Engineering a minibinder against an Aha1-like domain

The target was a Terrabacteria group protein containing an Activator of Hsp90 ATPase homologue 1/2-like C-terminal domain. The binder was a helical minibinder of 90 residues.

Target sequence: MTGFVATAETEIAASPERVWEVLTDPAQIRRFMFGAEVDTDWQPGSPIVWQGEYEGTRYEDKGTILAADPGKLLKLTHYSPLGGAPDLPENYHTLTYELTASEAGTHLSLSQDNNASPDEAEHARSMWTGHVDGIRAAAEGG

Starting binder sequence: GEEEEEEEILEDIKDVIEETLGEGGFDKEFQKKFFKIIIKALKNKNIEEAEKEAMKAIKEVFEENGDEKLFNYLVYFLYWLFRIIRLRLQ

Backbone model:
């Protein structure tokens, strides 16, 4: 992919299998994604849709599952109309979650491509760091 | 009219902050400080610039605490808060 890449990482005191369970469980996703409802079968080639609502106002983001290797790799694309860009392939991001067994349990890395500048990549890195910290908290029991 | 809708949106922002940060264990004084940062960032700015300004302000206010996990949580919450703001301004 073109553009700048943002990467957020964390060490999680839980097995890669437990981290995978959290990452793909709709109930856990609602917790670490501020109420987002996910709809997908987690199969490569399938769509993934995120929906949310606050006080009658709704959003819908979408993408495609590119790879799903339990306990190792989740790769998907993501587009949000709220970003202001039209629904065209060049306005999608690819998100790549990599899970690696480590001495502490699991090393989780999340990358987002297609950031327009180094500053926007740094903004995304900060935001995704909070996201992966939320996954860590859920995986470690809460 | 438009002015009344903007005030309603600001009240919704306040409610989201109070609900989310209250459940996160942040006291009322913290919630008020956070809300003031958001209001200031939104003043006379387009939404994308406001989000960046709010992010910078959050970093400046909370950097001296030295709690990186707290900062990262607030940045992520700010991202979701601005999704609500964008949704309401459409």
């Amino acid at each position: 992919m073109t553009g700048f890449v943002a990467t957020a990482e964390t060490e999680i005191a839980a097995s890669p299998e437990r981290v995978w369970e959290v990452l793909t469980d709709p109930a856990q996703i609602r917790r670490f994604m501020f109420g987002a409802e996910v709809d997908t079968d987690w199969q490569p080639g399938s769509p993934i849709v995120w929906q949310g609502e606050y006080e009658g106002t709704r959003y819908e983001d979408k993408g495609t599952i590119l790879a799903a290797d339990p306990g190792k790799l989740l790769k998907l694309t993501h587009y949000s109309p709220l970003g202001g860009a039209p629904d065209l392939p060049e306005n999608y991001h690819t998100l790549t979650y990599e899970l690696t067994a480590s001495e502490a349990g699991t090393h989780l890395s999340l990358s987002q491509d297609n950031n327009a500048s180094p500053d926007e990549a740094e903004h995304a890195r900060s935001m995704w760091t909070g996201h992966v910290d939320g996954i860590r908290a859920a995986a470690e029991g809460g | 009219g438009e002015e009344e809708e903007e005030e309603e949106i600001l009240e919704d922002i306040k409610d989201v902050i109070e609900e989310t940060l209250g459940e996160g264990g942040f006291d009322k004084e913290f919630q008020k400080k956070f809300f003031k940062i958001i209001i200031k960032a939104l003043k006379n700015k387009n939404i994308e610039e406001a989000e960046k300004e709010a992010m910078k302000a959050i970093k400046e206010v909370f950097e001296e605490n030295g709690d990186e996990k707290l900062f990262n949580y607030l940045v992520y919450f700010l991202y979701w808060l601005f999704r609500i703001i964008r949704l309401r301004l459409q």

The site on the target included F32, M33 and F34, a strand and loop region from Y54 to D61, the nearby S80 and L82, and a helical stretch from E120 to R136. The starting binder met it mainly through helix 4, with further contacts from helices 1 and 3. All structures and outcomes here were computed, not measured in an assay. Each design was made from the best one so far, called the parent, and compared with it.

1. Y76H changed a tyrosine in binder helix 4 that lay against target F34, M127, G130 and H131 and hydrogen-bonded to H131 and the F32 backbone. Against the parent, the variant was predicted to bind far more weakly and was discarded. No reliable model of the complex emerged, but the shorter histidine probably could not both fill the space and reach those hydrogen-bond partners.

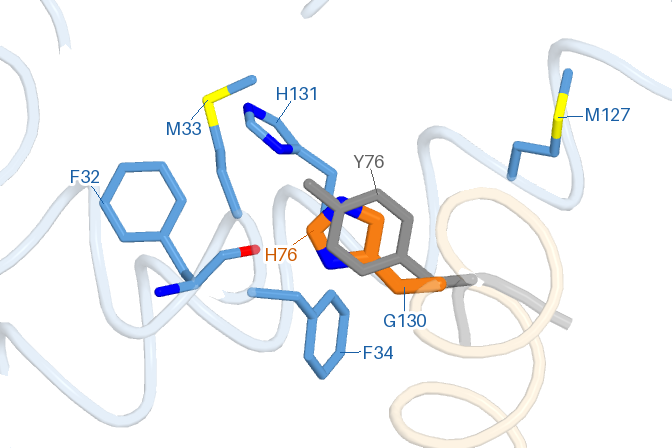
Y76H near target F32, F34, M127 and H131, with the old side chain in gray, the new one in orange and target residues in blue. The close-ups each come from a single predicted structure, whose polar contacts are dashed; a bond that most other predictions lack is treated as absent in the text.

2. V75K+R83K altered two helix 4 residues. Binder V75 had touched target S126 and M127, while binder R83 had rested on target Y59 and L82, with a salt bridge to D61 and a hydrogen bond to S80. With these mutations, predicted binding came out far weaker, and the parent was retained. The binder could not be placed with confidence. Burying a charge at position 75 may have been costly, although neither lysine was tested alone.

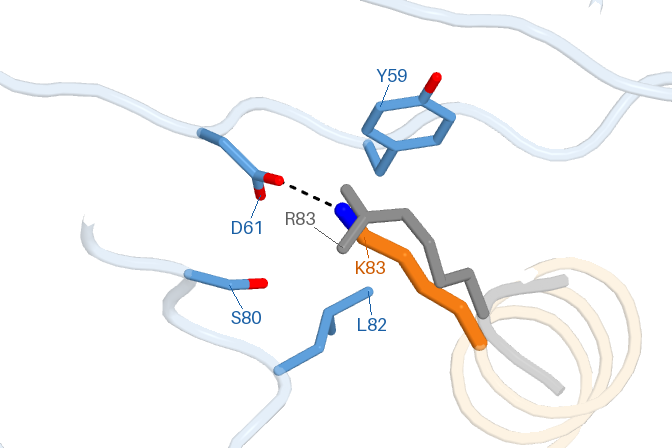
R83K beside target Y59, D61, S80 and L82.

3. K52R+R86E+L87H spanned helices 3 and 4. Binder K52 had formed a salt bridge with target E120, R86 had touched target L82, and L87 had lain across target T57, R58 and Y59. The variant showed greatly reduced predicted binding and was dropped. Its contacts were uncertain. A more polar residue at position 87 was one possible cause, and the charge reversal at 86 another.

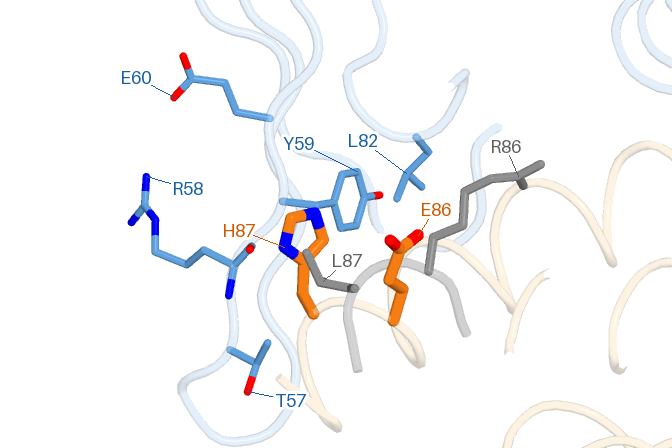
L87H and R86E near target T57, R58, Y59 and L82.

4. E19G+L87M replaced a helix 1 glutamate that grazed target Y54 and the leucine lying across target T57, R58 and Y59. Variant and parent were predicted to bind about equally, so the parent stayed. Binder G19 made no consistent contact, while M87 kept the leucine's partners and added target E53 and L82. Position 87 appeared to accept another hydrophobic side chain.

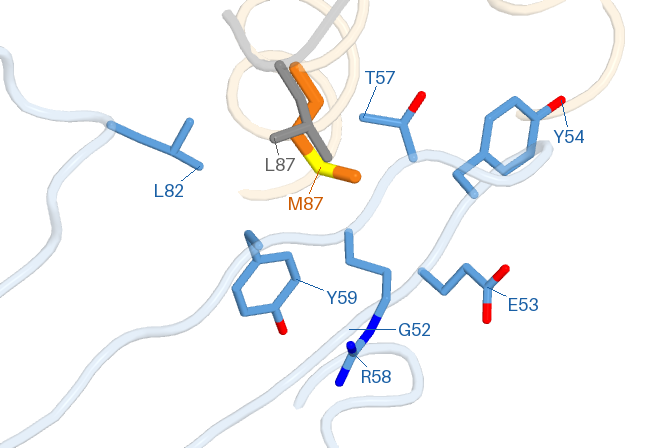
L87M among target E53, T57, R58, Y59 and L82.

5. Y76F+W80L removed the hydroxyl through which binder Y76 bonded to target F32 and H131, and shrank a helix 4 tryptophan that contacted target M33, F34 and Y59. With this pair, computed binding came out far weaker than for the parent, which was kept. The bound arrangement was unresolved. Lost hydrogen bonds, lost aromatic surface or both could have been responsible.

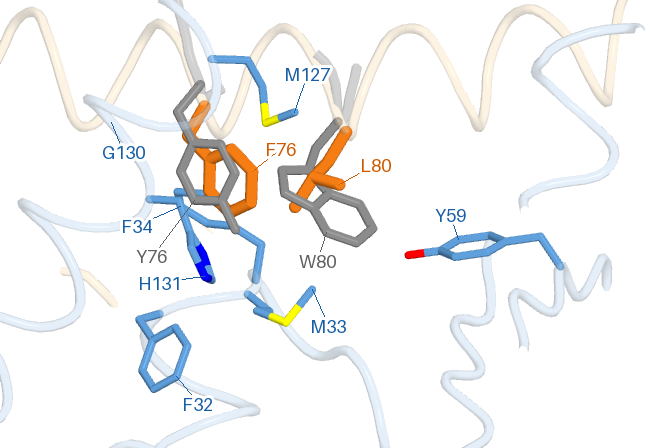
Y76F and W80L with target F32, M33, F34, Y59 and H131.

6. V75G+Y76W removed the side chain touching target S126 and M127 and enlarged the ring nestled among target F34, M127, G130 and H131. The variant showed sharply reduced binding in the prediction and was set aside. No dependable complex was obtained. Glycine may have loosened the helix, and tryptophan may have fitted poorly in the tyrosine's place.

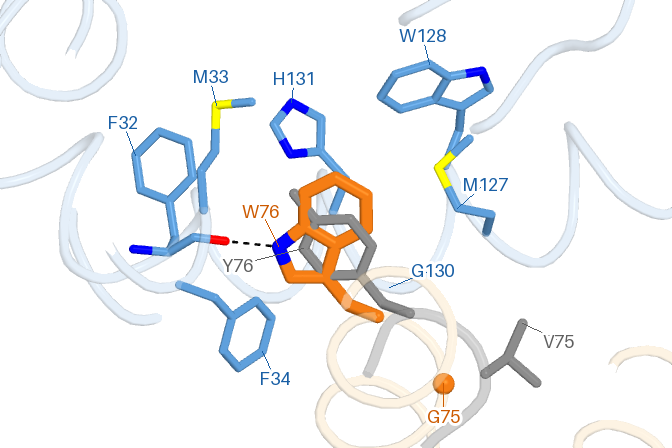
Y76W and V75G near target F34, M127, G130 and H131.

7. D15R+W80N reversed a helix 1 charge that sat near the likewise negative target E55, and replaced the tryptophan against target M33, F34 and Y59. Relative to the parent, the variant was expected to bind far more weakly and was rejected. Its position on the target remained uncertain. Any relief of charge repulsion was probably outweighed by leaving a small polar residue against a hydrophobic patch.

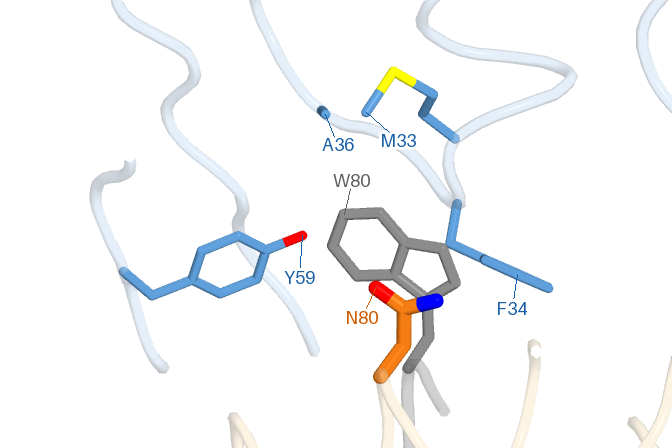
W80N beside target M33, F34 and Y59.

8. Y79D replaced a helix 4 tyrosine that leaned on target M127. With Y79D, predicted binding came out stronger, and this design became the parent. The aspartate still touched M127. Binder W80 gained a hydrogen bond to target Y59 but lost contact with M33, and binder I84 now reached target Y59. Hydrogen bonds from binder N72 to target D133 and from binder R83 to target S80 disappeared. The helix may have settled differently, but these mixed changes did not clearly explain the gain.

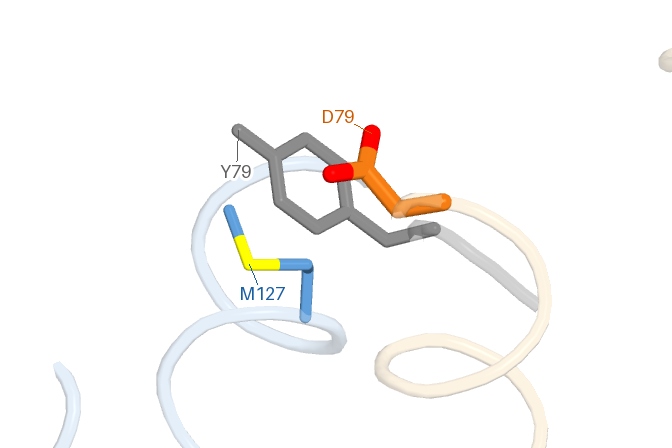
Y79D next to target M127.

9. L87D+R88Q changed the end of helix 4, where binder L87 now touched target T57, R58, Y59 and L82, and binder R88 touched target T57. The variant showed much lower predicted binding than the Y79D parent and was discarded. Its interface could not be modelled reliably. A short, charged aspartate was plausibly a poor substitute for leucine's nonpolar surface, though R88Q may have contributed.

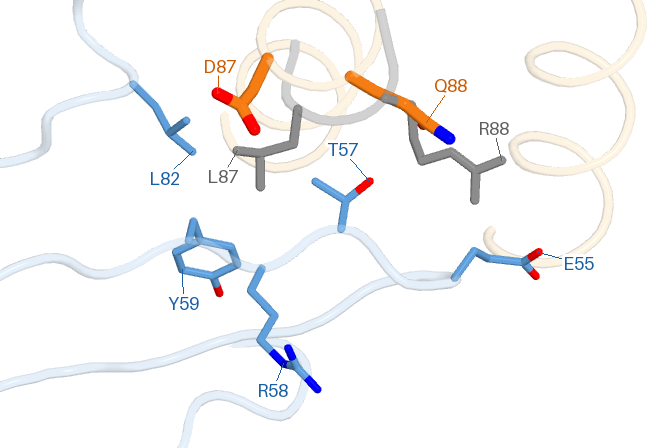
L87D and R88Q near target T57, R58, Y59 and L82.

10. W80L+R88Q replaced the tryptophan that contacted target F34 and Y59 and hydrogen-bonded to the latter, along with the arginine beside target T57. Compared with the parent, the variant was predicted to bind far more weakly and was not kept. There was no trustworthy structure to inspect. The repeated losses on replacing binder W80 suggested a need for its large ring, although another mutation was present each time.

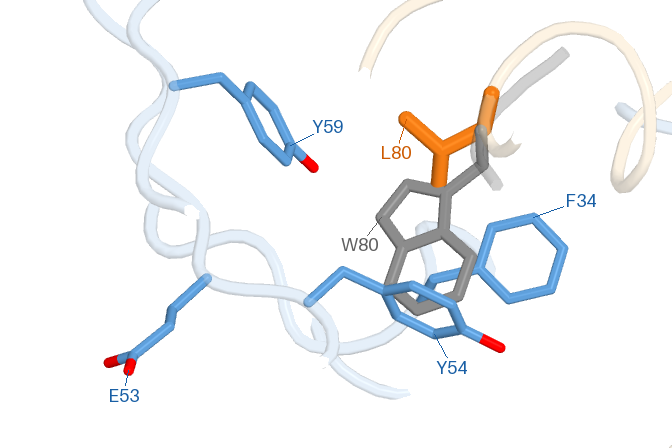
W80L with target F34, Y54 and Y59.

11. D15N+E19R+R83E changed two helix 1 residues that brushed target Y54, and the arginine that touched target Y59 and L82 and paired with D61. With these mutations, modelled binding came out weaker, leaving the parent in place. Binder N15 made a backbone hydrogen bond with target Y54, and binder R19 lay against the same tyrosine, but binder E83 kept only target L82. Trading a salt bridge for a like charge near target D61 probably outweighed the new contacts.

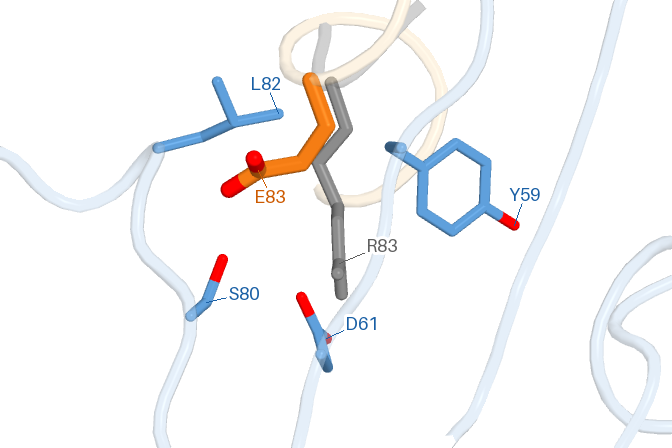
R83E near target Y59, D61, S80 and L82.

12. Y76F alone deleted the hydroxyl that bonded to target H131 and the F32 backbone. The variant showed greatly reduced predicted binding and was dropped. The ring still sat against target F34, M127, G130 and H131, but both hydrogen bonds were gone. Because the packing survived, this single mutation pointed to the hydroxyl as an important anchor.

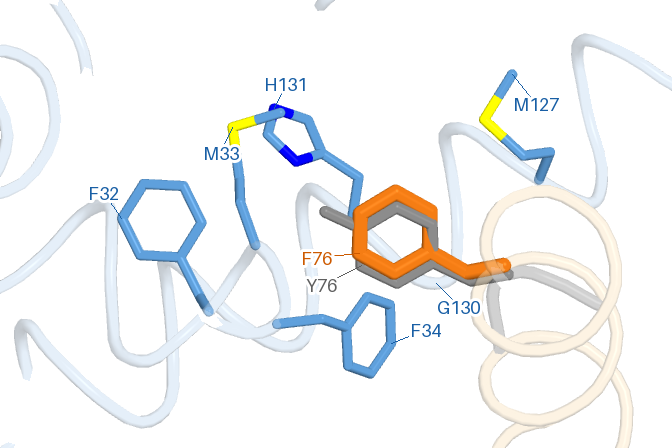
Y76F among target F32, F34, M127, G130 and H131.

13. D12N+M55R+N72R involved helices 1, 3 and 4. Binder D12 had skimmed target Y54, M55 had rested on target H123, and N72 had touched target T129 and hydrogen-bonded to target S126. Set against the parent, the variant was computed to bind far more weakly and was rejected. Binder R72 kept target T129 and gained a salt bridge to D133. However, binder R55 scarcely reached target H123, N12 only grazed target E55, and V75 lost target M127. Poorer packing along the target helix may have cost more than the salt bridge supplied.

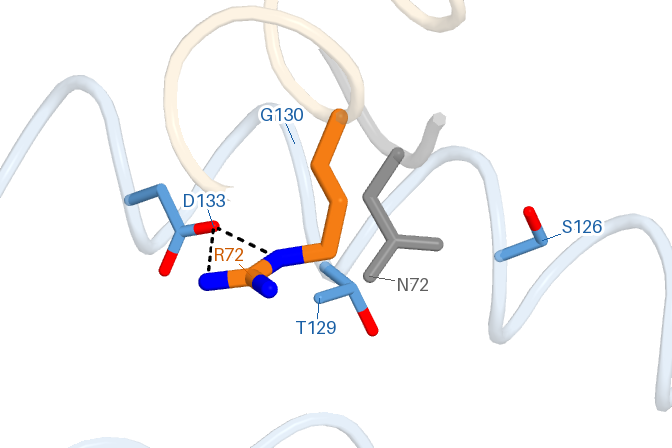
N72R beside target S126, T129 and D133.

14. V16F enlarged a helix 1 valine that touched target Y54 and made a backbone hydrogen bond with it. With V16F, predicted binding came out weaker, and the parent was retained. The phenylalanine still contacted Y54, without the hydrogen bond, and binder I84 gained a contact with target T57. The ring was perhaps too bulky for this position.

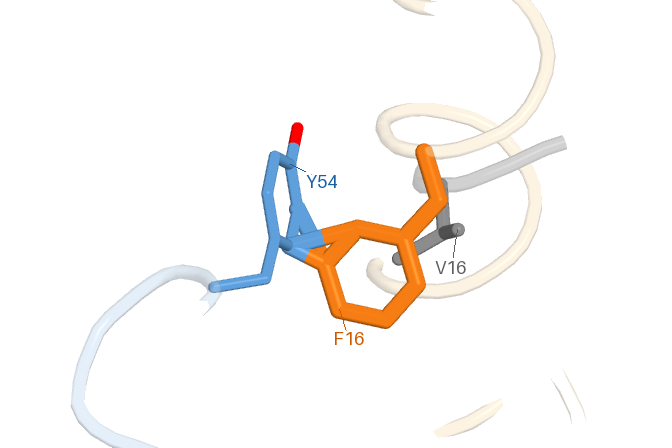
V16F next to target Y54.

15. M55Y+I84L changed the helix 3 methionine on target H123 and a helix 4 isoleucine against target Y54 and Y59. The variant showed greatly improved predicted binding and became the parent, carrying Y79D with it. Both new residues kept the same partners, while binder F71 gained contact with target S126 and binder R86 with target L82. An aromatic ring may have suited the histidine, or leucine may have fitted the target tyrosines more closely, but the two effects could not be separated.

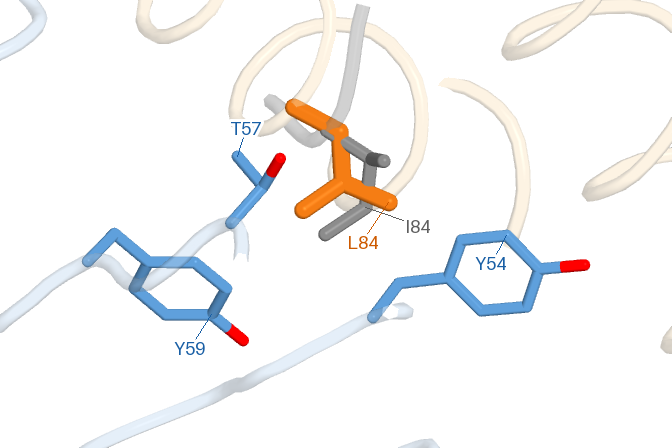
I84L near target Y54, T57 and Y59.

16. Y76F was made in the new parent, where the tyrosine still bonded to target H131 and the F32 backbone. Against this parent, the variant was predicted to bind more weakly and was discarded. Binder F76 kept the ring's contacts and added target M33, but again lacked the hydrogen bonds. Extra packing apparently could not replace them.

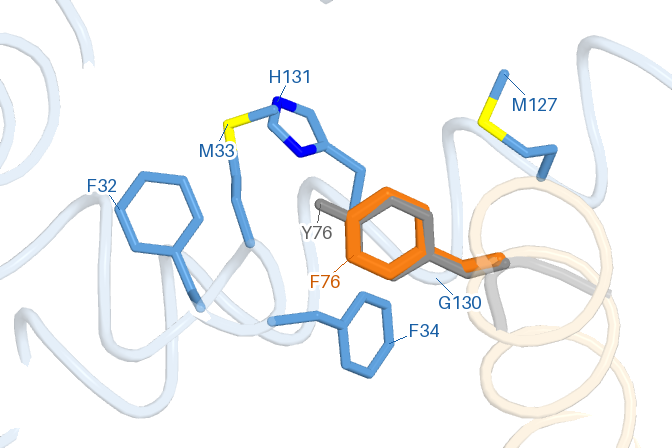
Y76F with target F32, M33, F34, M127 and H131.

17. V16I+R83K+R88M changed the valine on target Y54, the arginine that touched target Y59 and paired with D61, and the arginine beside target T57. With these mutations, predicted binding came out stronger than for the parent, and all were kept. Binder I16 stayed on target Y54, and binder M88 joined it there. Binder K83 preserved the arginine's contacts and added a hydrogen bond to target S80. That bond or better nonpolar cover of Y54 could have explained the gain. The tolerance of lysine here also suggested that V75K was the likelier problem in design 2.

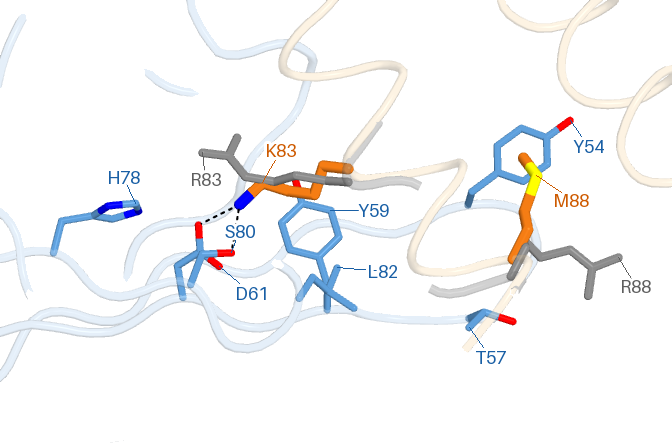
R83K and R88M near target Y54, T57, Y59, D61 and S80.

Design 17 was the best overall. It carried V16I+M55Y+Y79D+R83K+I84L+R88M, had a confidently modelled interface, and was predicted to bind far more strongly than the starting binder.

Final binder sequence: GEEEEEEEILEDIKDIIEETLGEGGFDKEFQKKFFKIIIKALKNKNIEEAEKEAYKAIKEVFEENGDEKLFNYLVYFLDWLFKLIRLMLQ

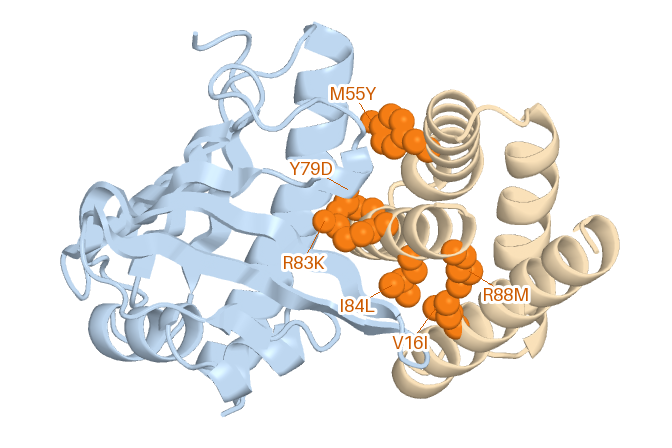
The final complex, with the target in pale blue, the binder in pale orange and side chains that differ from the start as orange spheres.

For this target, the predictions favored an interface carried by binder helix 4. The clearest preference was for tyrosine at position 76, with its ring against target F34 and M127 and its hydroxyl bonded to target H131 and the F32 backbone. Position 79 did better with aspartate than tyrosine, for unclear reasons. Combined mutations suggested the other preferences: valine at 75, tryptophan at 80 against target F34, a positive charge at 83 facing target D61, and leucine or methionine at 87. Around this core, the best design placed nonpolar residues at binder positions 16, 84 and 88 against target Y54, and tyrosine at 55 against target H123.

The predictions disfavored replacing binder Y76, even with phenylalanine, and putting a bulky ring at 16. Less directly, they argued against smaller residues at 80, lysine or glycine at 75, a negative charge at 83, polar residues at 87 and arginine at 55.